The target is a DUF6894 domain-containing protein from Methylobacterium: MPCFFFDIRDGHLIVDDVGSEFPNVHAARNAAIKVLPDVAREQIGAGESREVSVLMRDEAGRNLFTATLNLTCRWLVDTA

The starting binder is a nanobody, numbered sequentially along its chain: QLQLVETGGGLVKPGGSLRLSCVVSGFFFGLSELAWVRQAPGKELEWVSSILVFDSTAYYEDSVKGRFTISTDNAKNTLYLQMSSLKPEDTAVYYCARHSRRGGRMVFYHWGQGTQVTVSS

Predicted starting complex, target first:
């Protein structure tokens, strides 16, 4: 099975130097998308980070896929 | 910093139960392949169980099927091994490890320091 590598940016960069096997690139892409909410949940409780992302690479080091989850917040009233 | 830290080992009587925990940091838990590997005194390392964290697909060595359950708590970056119906031959140091499969082989990259399980009358 092909191997894919997932770098996570969540205020900090976590580089994947081990990789994981998936049946195909689509299964790997779907996994990358589905874990972003879990990463984001940790951030909402921990601070002001508004963006989490994953970068998926293959064994040759090619960048194949990226997904980003953003939280944008705005006060609709004046806060003095 | 990369760490895998096992806890939960101890002394238990045959037929008893024990739950091991492994807290992970320094790499992304949710897309990892994790394993329990054990080493009895004077013996070689023996793979016990693996889990693909993403979808909770679990694999077991034949001798532990039906007695051991591997699981995760992704919110706590924690891997578990629930052991029941324990036998003296389960006595070993149990290691938590990160691995991947490469061409049908398991390749282990990062290891914890181990926790001792002793099953004795």
């Amino acid at each position: 099975m092909p191997c894919f590598f997932f770098d996570i940016r969540d205020g900090h960069l976590i580089v994947d130097d081990v990789g994981s096997e998936f049946p195909n690139v689509h299964a790997a892409r779907n996994a990358a998308i589905k874990v972003l909410p879990d990463v984001a949940r940790e951030q909402i409780g921990a601070g002001e980070s508004r963006e989490v992302s994953v970068l998926m690479r293959d064994e040759a080091g090619r960048n194949l896929f990226t997904a980003t989850l953003n939280l944008t917040c705005r006060w609709l009233v004046d806060t003095a | 910093q990369l760490q895998l830290v096992e806890t939960g080992g101890g002394l238990v009587k045959p037929g008893g139960s024990l739950r091991l925990s492994c807290v992970v940091s320094g790499f992304f838990f949710g897309l990892s392949e994790l394993a329990w590997v054990r080493q009895a005194p004077g013996k070689e390392l023996e793979w016990v169980s693996s889990i693909l964290v993403f979808d909770s697909t679990a694999y077991y060595e034949d001798s532990v099927k039906g007695r051991f359950t591997i699981s995760t708590d992704n919110a706590k970056n924690t891997l578990y091994l629930q052991m029941s119906s324990l036998k003296p031959e389960d006595t070993a140091v149990y290691y938590c490890a990160r691995h991947s499969r490469r061409g049908g082989r398991m390749v282990f990259y990062h290891w914890g320091q181990g926790t001792q399980v002793t099953v004795s009358s």

Every structure and binding outcome here comes from prediction rather than measurement.

The first design makes the swap F28T in the binder's CDR1, where F28 rests against the target's I8, V35 and V39. On this prediction, F28T would leave binding about the same, and the swap is not kept. The smaller threonine reaches only I8, which suggests that this hydrophobic patch does not require an aromatic ring.

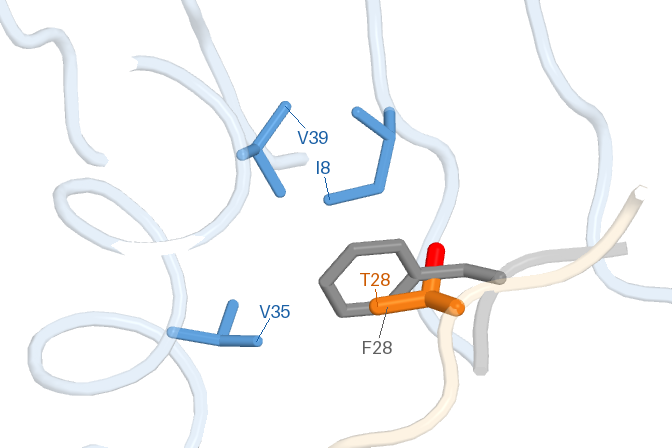
F28T is shown with the old side chain in gray, the new one in orange and the target's I8, V35 and V39 in blue. In every panel, a dashed line is a polar contact in that particular model; the text goes by what most predictions agree on, which may be fewer bonds.

Next comes F54M+S100D. In CDR2, F54 lies against the target's A31, K34 and V35, while S100 in CDR3 only grazes the target's V18 and G19. For this variant, binding probably deteriorates sharply. No reliable pose emerges, so we cannot tell whether the lost ring or the added charge is responsible.

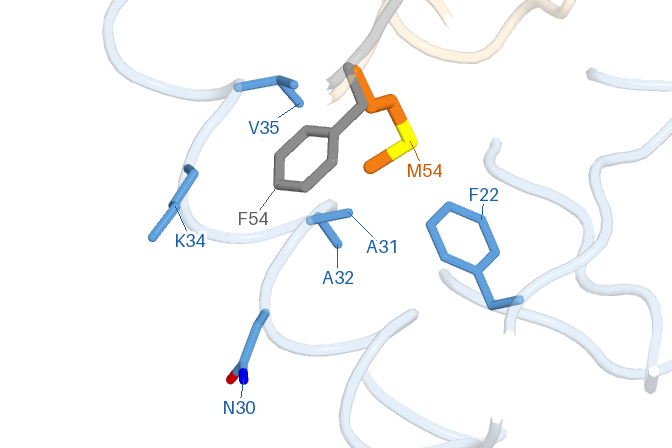
F54M is laid onto the earlier design's pose, beside target residues F22, N30, A31, A32, K34 and V35.

R98E changes a CDR3 arginine that forms a salt bridge with the target's D16 and leans on its V18. The predicted effect on binding is strongly negative, and the nanobody cannot be placed with confidence. The likely reason is charge reversal: attraction to D16 becomes repulsion from an acidic loop.

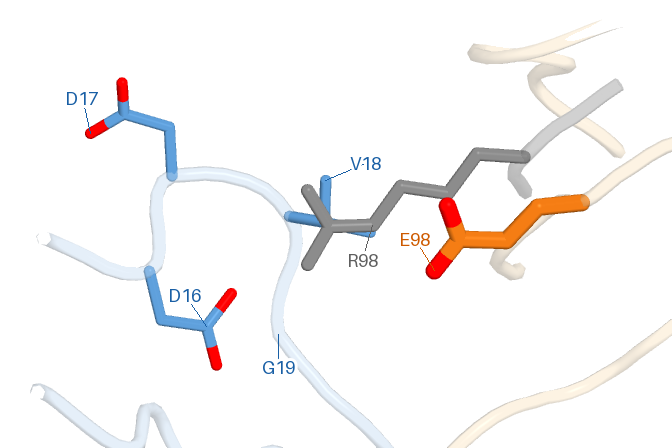
R98E is shown with target residues D16, D17, V18 and G19.

E33N replaces a CDR1 glutamate that has no consistent contact with the target. On this prediction, E33N would make binding stronger, giving us a new best design so far. N33 sits against the target's S20 and E21 and hydrogen-bonds to the E21 backbone, plausibly because a neutral amide can approach where an acid is repelled. The pose also shifts: the binder's F28, L52 and F54 pick up the target's I14, M1 and F22, respectively, and both phenylalanines leave its V35.

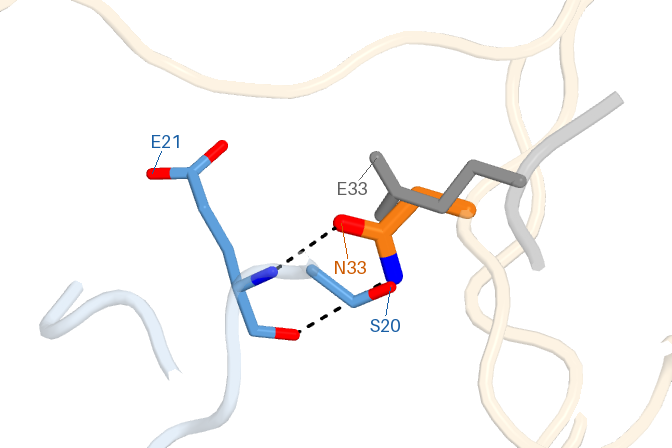
E33N is shown with target residues S20 and E21.

With N33 in place, consider F54M+Y109R. The binder's F54 now touches the target's F22, A27, N30 and A31, and Y109 in CDR3 touches the target's V18. For this variant, binding probably deteriorates a great deal, and no dependable pose is found. Both designs containing F54M fare badly, hinting that the ring matters, but neither separates it from the accompanying swap.

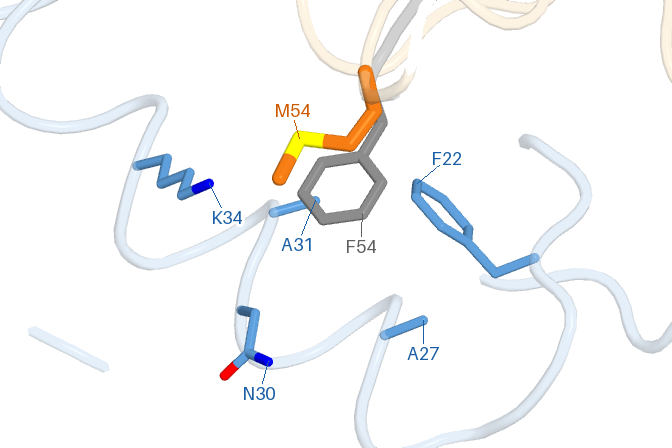
F54M is shown with target residues F22, A27, N30, A31 and K34.

Y109L changes only the binder tyrosine that rests on the target's V18. Its computed effect on binding is negative, so Y109 stays. Leucine still reaches V18, but the binder's F54 loses the target's A31. The cost may therefore be indirect, arising from how the nanobody sits.

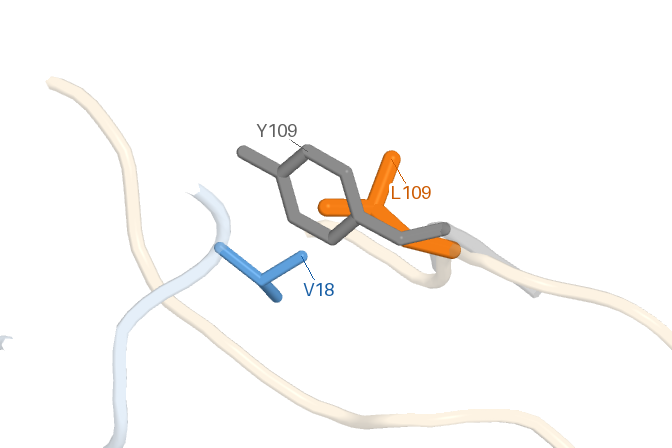
Y109L is shown with the target's V18.

F28M returns to CDR1, where F28 now contacts the target's I8, I14 and V39. On this prediction, the swap would make binding stronger, and it joins E33N in the best design so far. M28 keeps I8 and V39 and trades I14 for the target's V35, while the binder's R98 gains a hydrogen bond to the backbone of the target's G19. A flexible hydrophobic chain may fit the shifted pose better than a rigid ring.

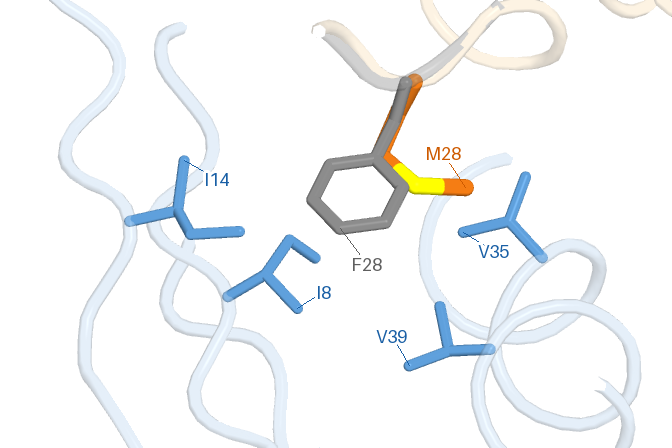
F28M is shown with target residues I8, I14, V35 and V39.

R101H alters a CDR3 arginine that lies along the target's E21, forms salt bridges with its E21 and E59, and hydrogen-bonds to its M1 backbone. For the R101H variant, binding probably deteriorates. Histidine still touches E21 and bonds to it through its own backbone, but both salt bridges disappear. Shorter and mostly uncharged, it seems a poorer partner for these acids, despite new hydrogen bonds from the binder's S100 and R102.

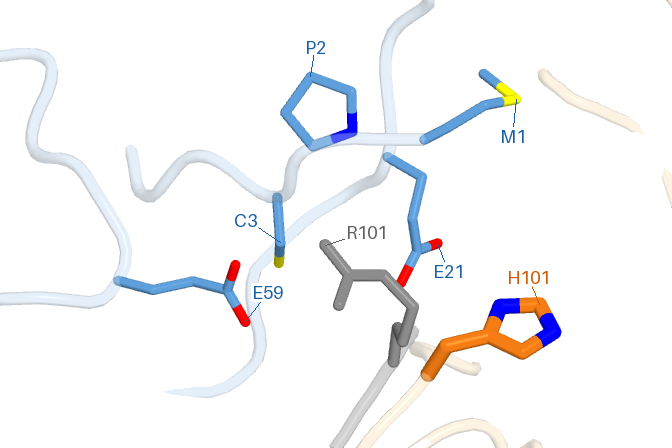
R101H is shown with target residues M1, P2, C3, E21 and E59.

Now take N33D+H99G. The binder's N33 touches the target's S20 and bonds to its E21 backbone, while H99 in CDR3 only brushes the target's G19. The expected effect on binding is strongly negative. D33 keeps the asparagine's contacts but puts a negative charge beside E21, and the binder's R98 and S100 lose their hydrogen bonds to G19. Repulsion is a plausible cause, although glycine, still scarcely in contact, could also loosen CDR3.

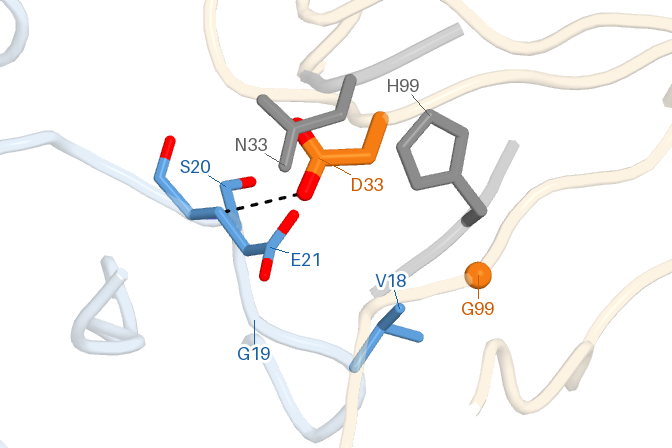
N33D+H99G is shown with target residues V18, G19, S20 and E21.

G30N+R98E involves the binder's G30, which just skims the target's V35, and R98, which engages the target's D16, V18 and G19 backbone. On this prediction, the pair would make binding much weaker. There is no trustworthy pose to inspect. R98E alone has a similar result, so it may be explanation enough, and we learn little about G30N.

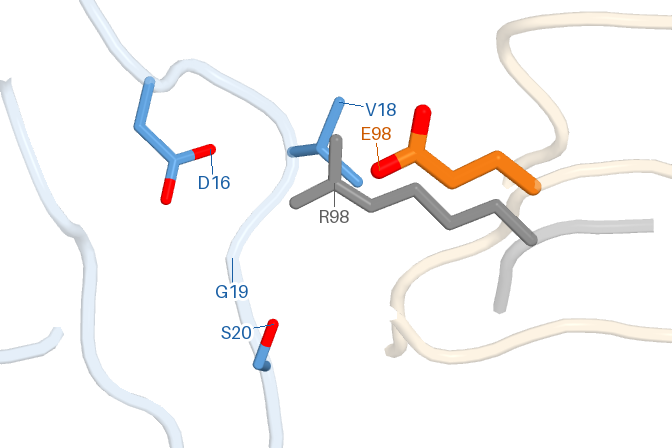
R98E is shown with target residues D16, V18, G19 and S20.

S32L replaces a CDR1 serine in only glancing contact with the target's S20. For the S32L variant, binding probably improves, and the swap is carried forward with E33N and F28M. Leucine itself hardly meets S20 either. Elsewhere, the binder's F27 gains the target's I14 and D16, and its R98 gains a hydrogen bond to S20, while its R101 lets go of the target's M1 and E59. Leucine may act by reshaping or steadying CDR1.

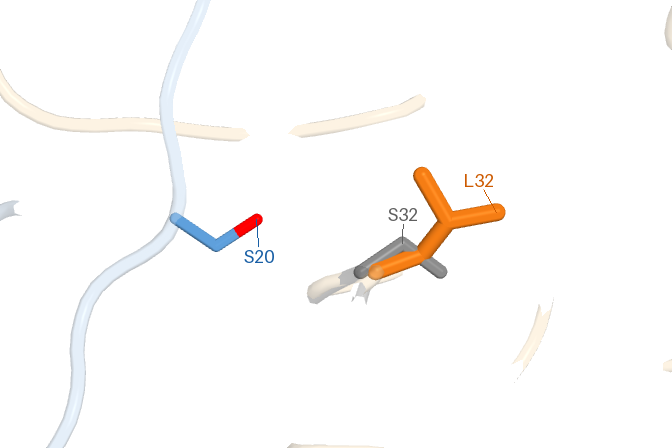
S32L is shown with the target's S20.

L32T changes that same binder position, at the edge of contact with the target's S20. The modelled effect on binding is negative, so L32 remains. Threonine grazes S20 just as leucine does, and the contacts do not explain the difference.

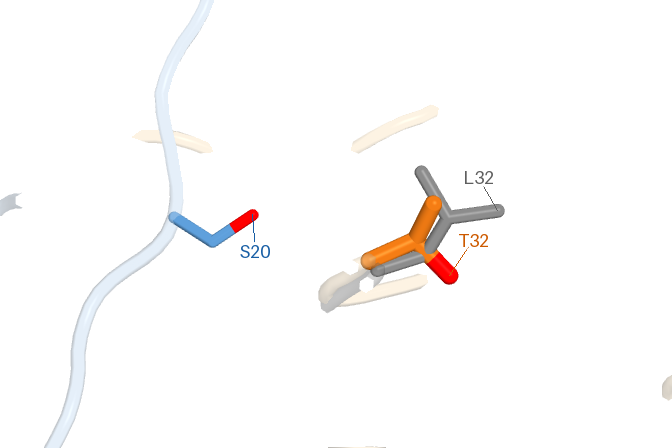
L32T is shown with the target's S20.

Y109L is now made in the design carrying M28, L32 and N33, where the tyrosine still lies on the target's V18. On this prediction, it would make binding no different to speak of, and it is not adopted. Leucine holds on to V18, though the binder's S100 no longer packs there. Since the same swap is unfavorable in the earlier setting, its cost appears to depend on the rest of the binder.

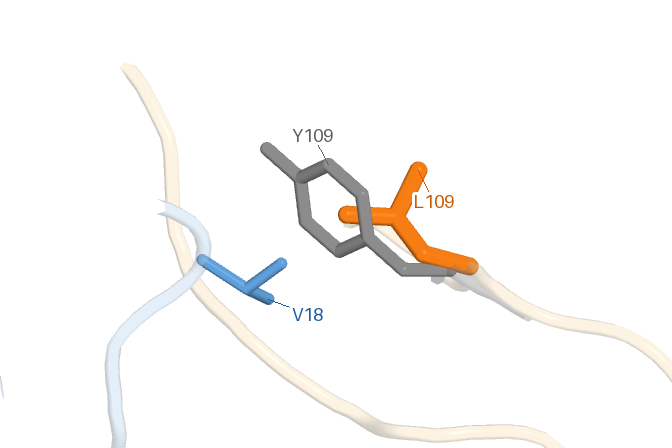
Y109L is shown beside target residue V18.

In M28P+L52A, the binder's M28 starts out against the target's I8, V35, D38 and V39, and L52 in CDR2 against the target's M1. For this variant, binding probably improves, and both swaps enter the best design so far. P28 retains I8, V35 and V39, while A52 makes no lasting contact. Proline might stiffen CDR1 while still covering the hydrophobic patch, but neither swap is tested alone, so neither can take the credit.

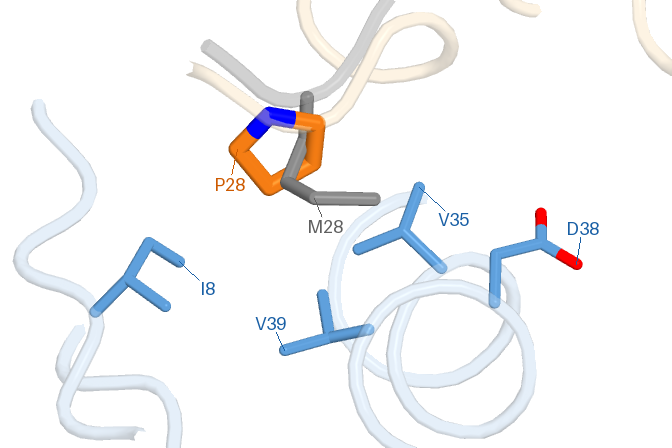
M28P is shown with target residues I8, V35, D38 and V39.

F54Y adds a hydroxyl to the binder ring that sits against the target's F22, A27 and A31. The predicted effect on binding is roughly neutral, and F54 is retained. Tyrosine meets the same residues, suggesting that the ring does the work and the hydroxyl is simply tolerated.

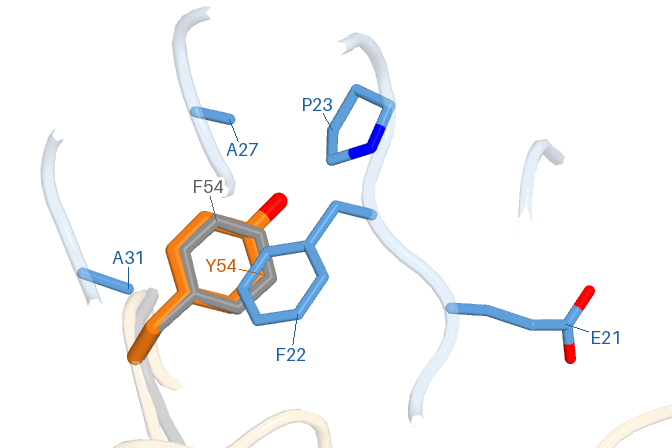
F54Y is shown with target residues E21, F22, P23, A27 and A31.

Y109V puts a small branched side chain in place of the binder tyrosine on the target's V18. For the Y109V variant, binding probably persists about unchanged, and the best design so far keeps Y109. Valine also touches V18, so a modest hydrophobic contact seems sufficient in this setting.

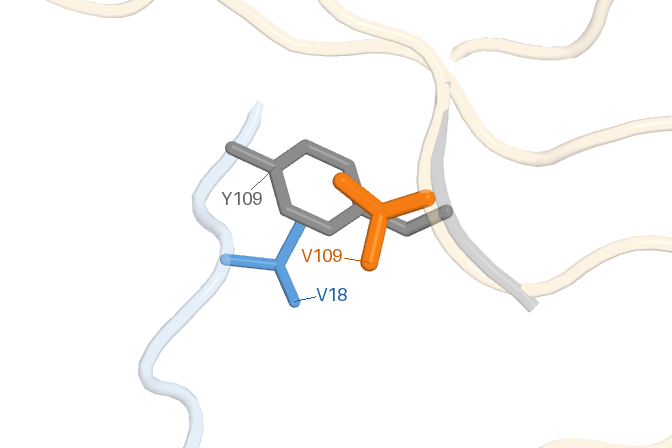
Y109V is shown with the target's V18.

The best design overall carries F28P+S32L+E33N+L52A and is predicted to bind far better than the start: QLQLVETGGGLVKPGGSLRLSCVVSGFPFGLLNLAWVRQAPGKELEWVSSIAVFDSTAYYEDSVKGRFTISTDNAKNTLYLQMSSLKPEDTAVYYCARHSRRGGRMVFYHWGQGTQVTVSS

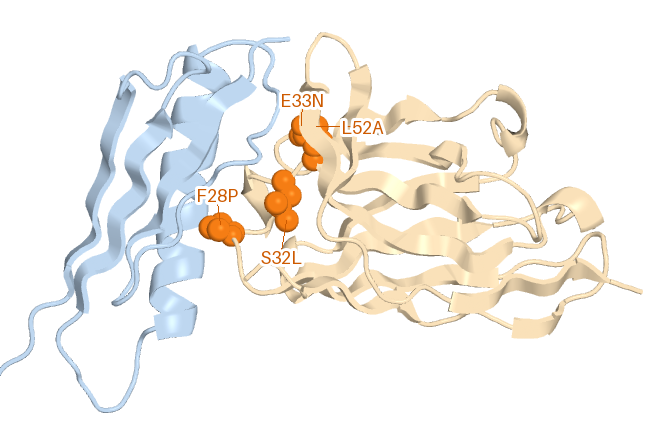
The final complex is shown with the target in pale blue, the binder in pale orange and the side chains that differ from the start as orange spheres.

What does this target want from a binder? Along its acidic loop from D16 to E21, the predictions favor positive charge and neutral hydrogen-bonding groups. In the confidently modelled final interface, the binder's R98 pairs with the target's D16, and its R101 with the target's E21. The binder's N33, R98, S100 and R102 also hydrogen-bond to that loop's backbone.

On the target's hydrophobic surfaces, the predictions favor nonpolar partners. Binder position 28 covers the target's I8, V35 and V39, and does well with methionine, or with proline alongside A52. The binder's L31, never varied, lies against the target's F6, A31 and V35, and its F27 meets the target's I14 and D16. Phenylalanine and tyrosine serve about equally at binder position 54, facing the target's F22, A27 and A31. Leucine is preferred at binder position 32 despite making little contact, and position 109 accepts tyrosine, leucine or valine against the target's V18 in the later designs.

The predictions argue against acidic side chains at binder positions 33 and 98, and against giving up either salt-bridging arginine. Removing the ring at position 54 also looks risky, although that evidence comes only from paired swaps.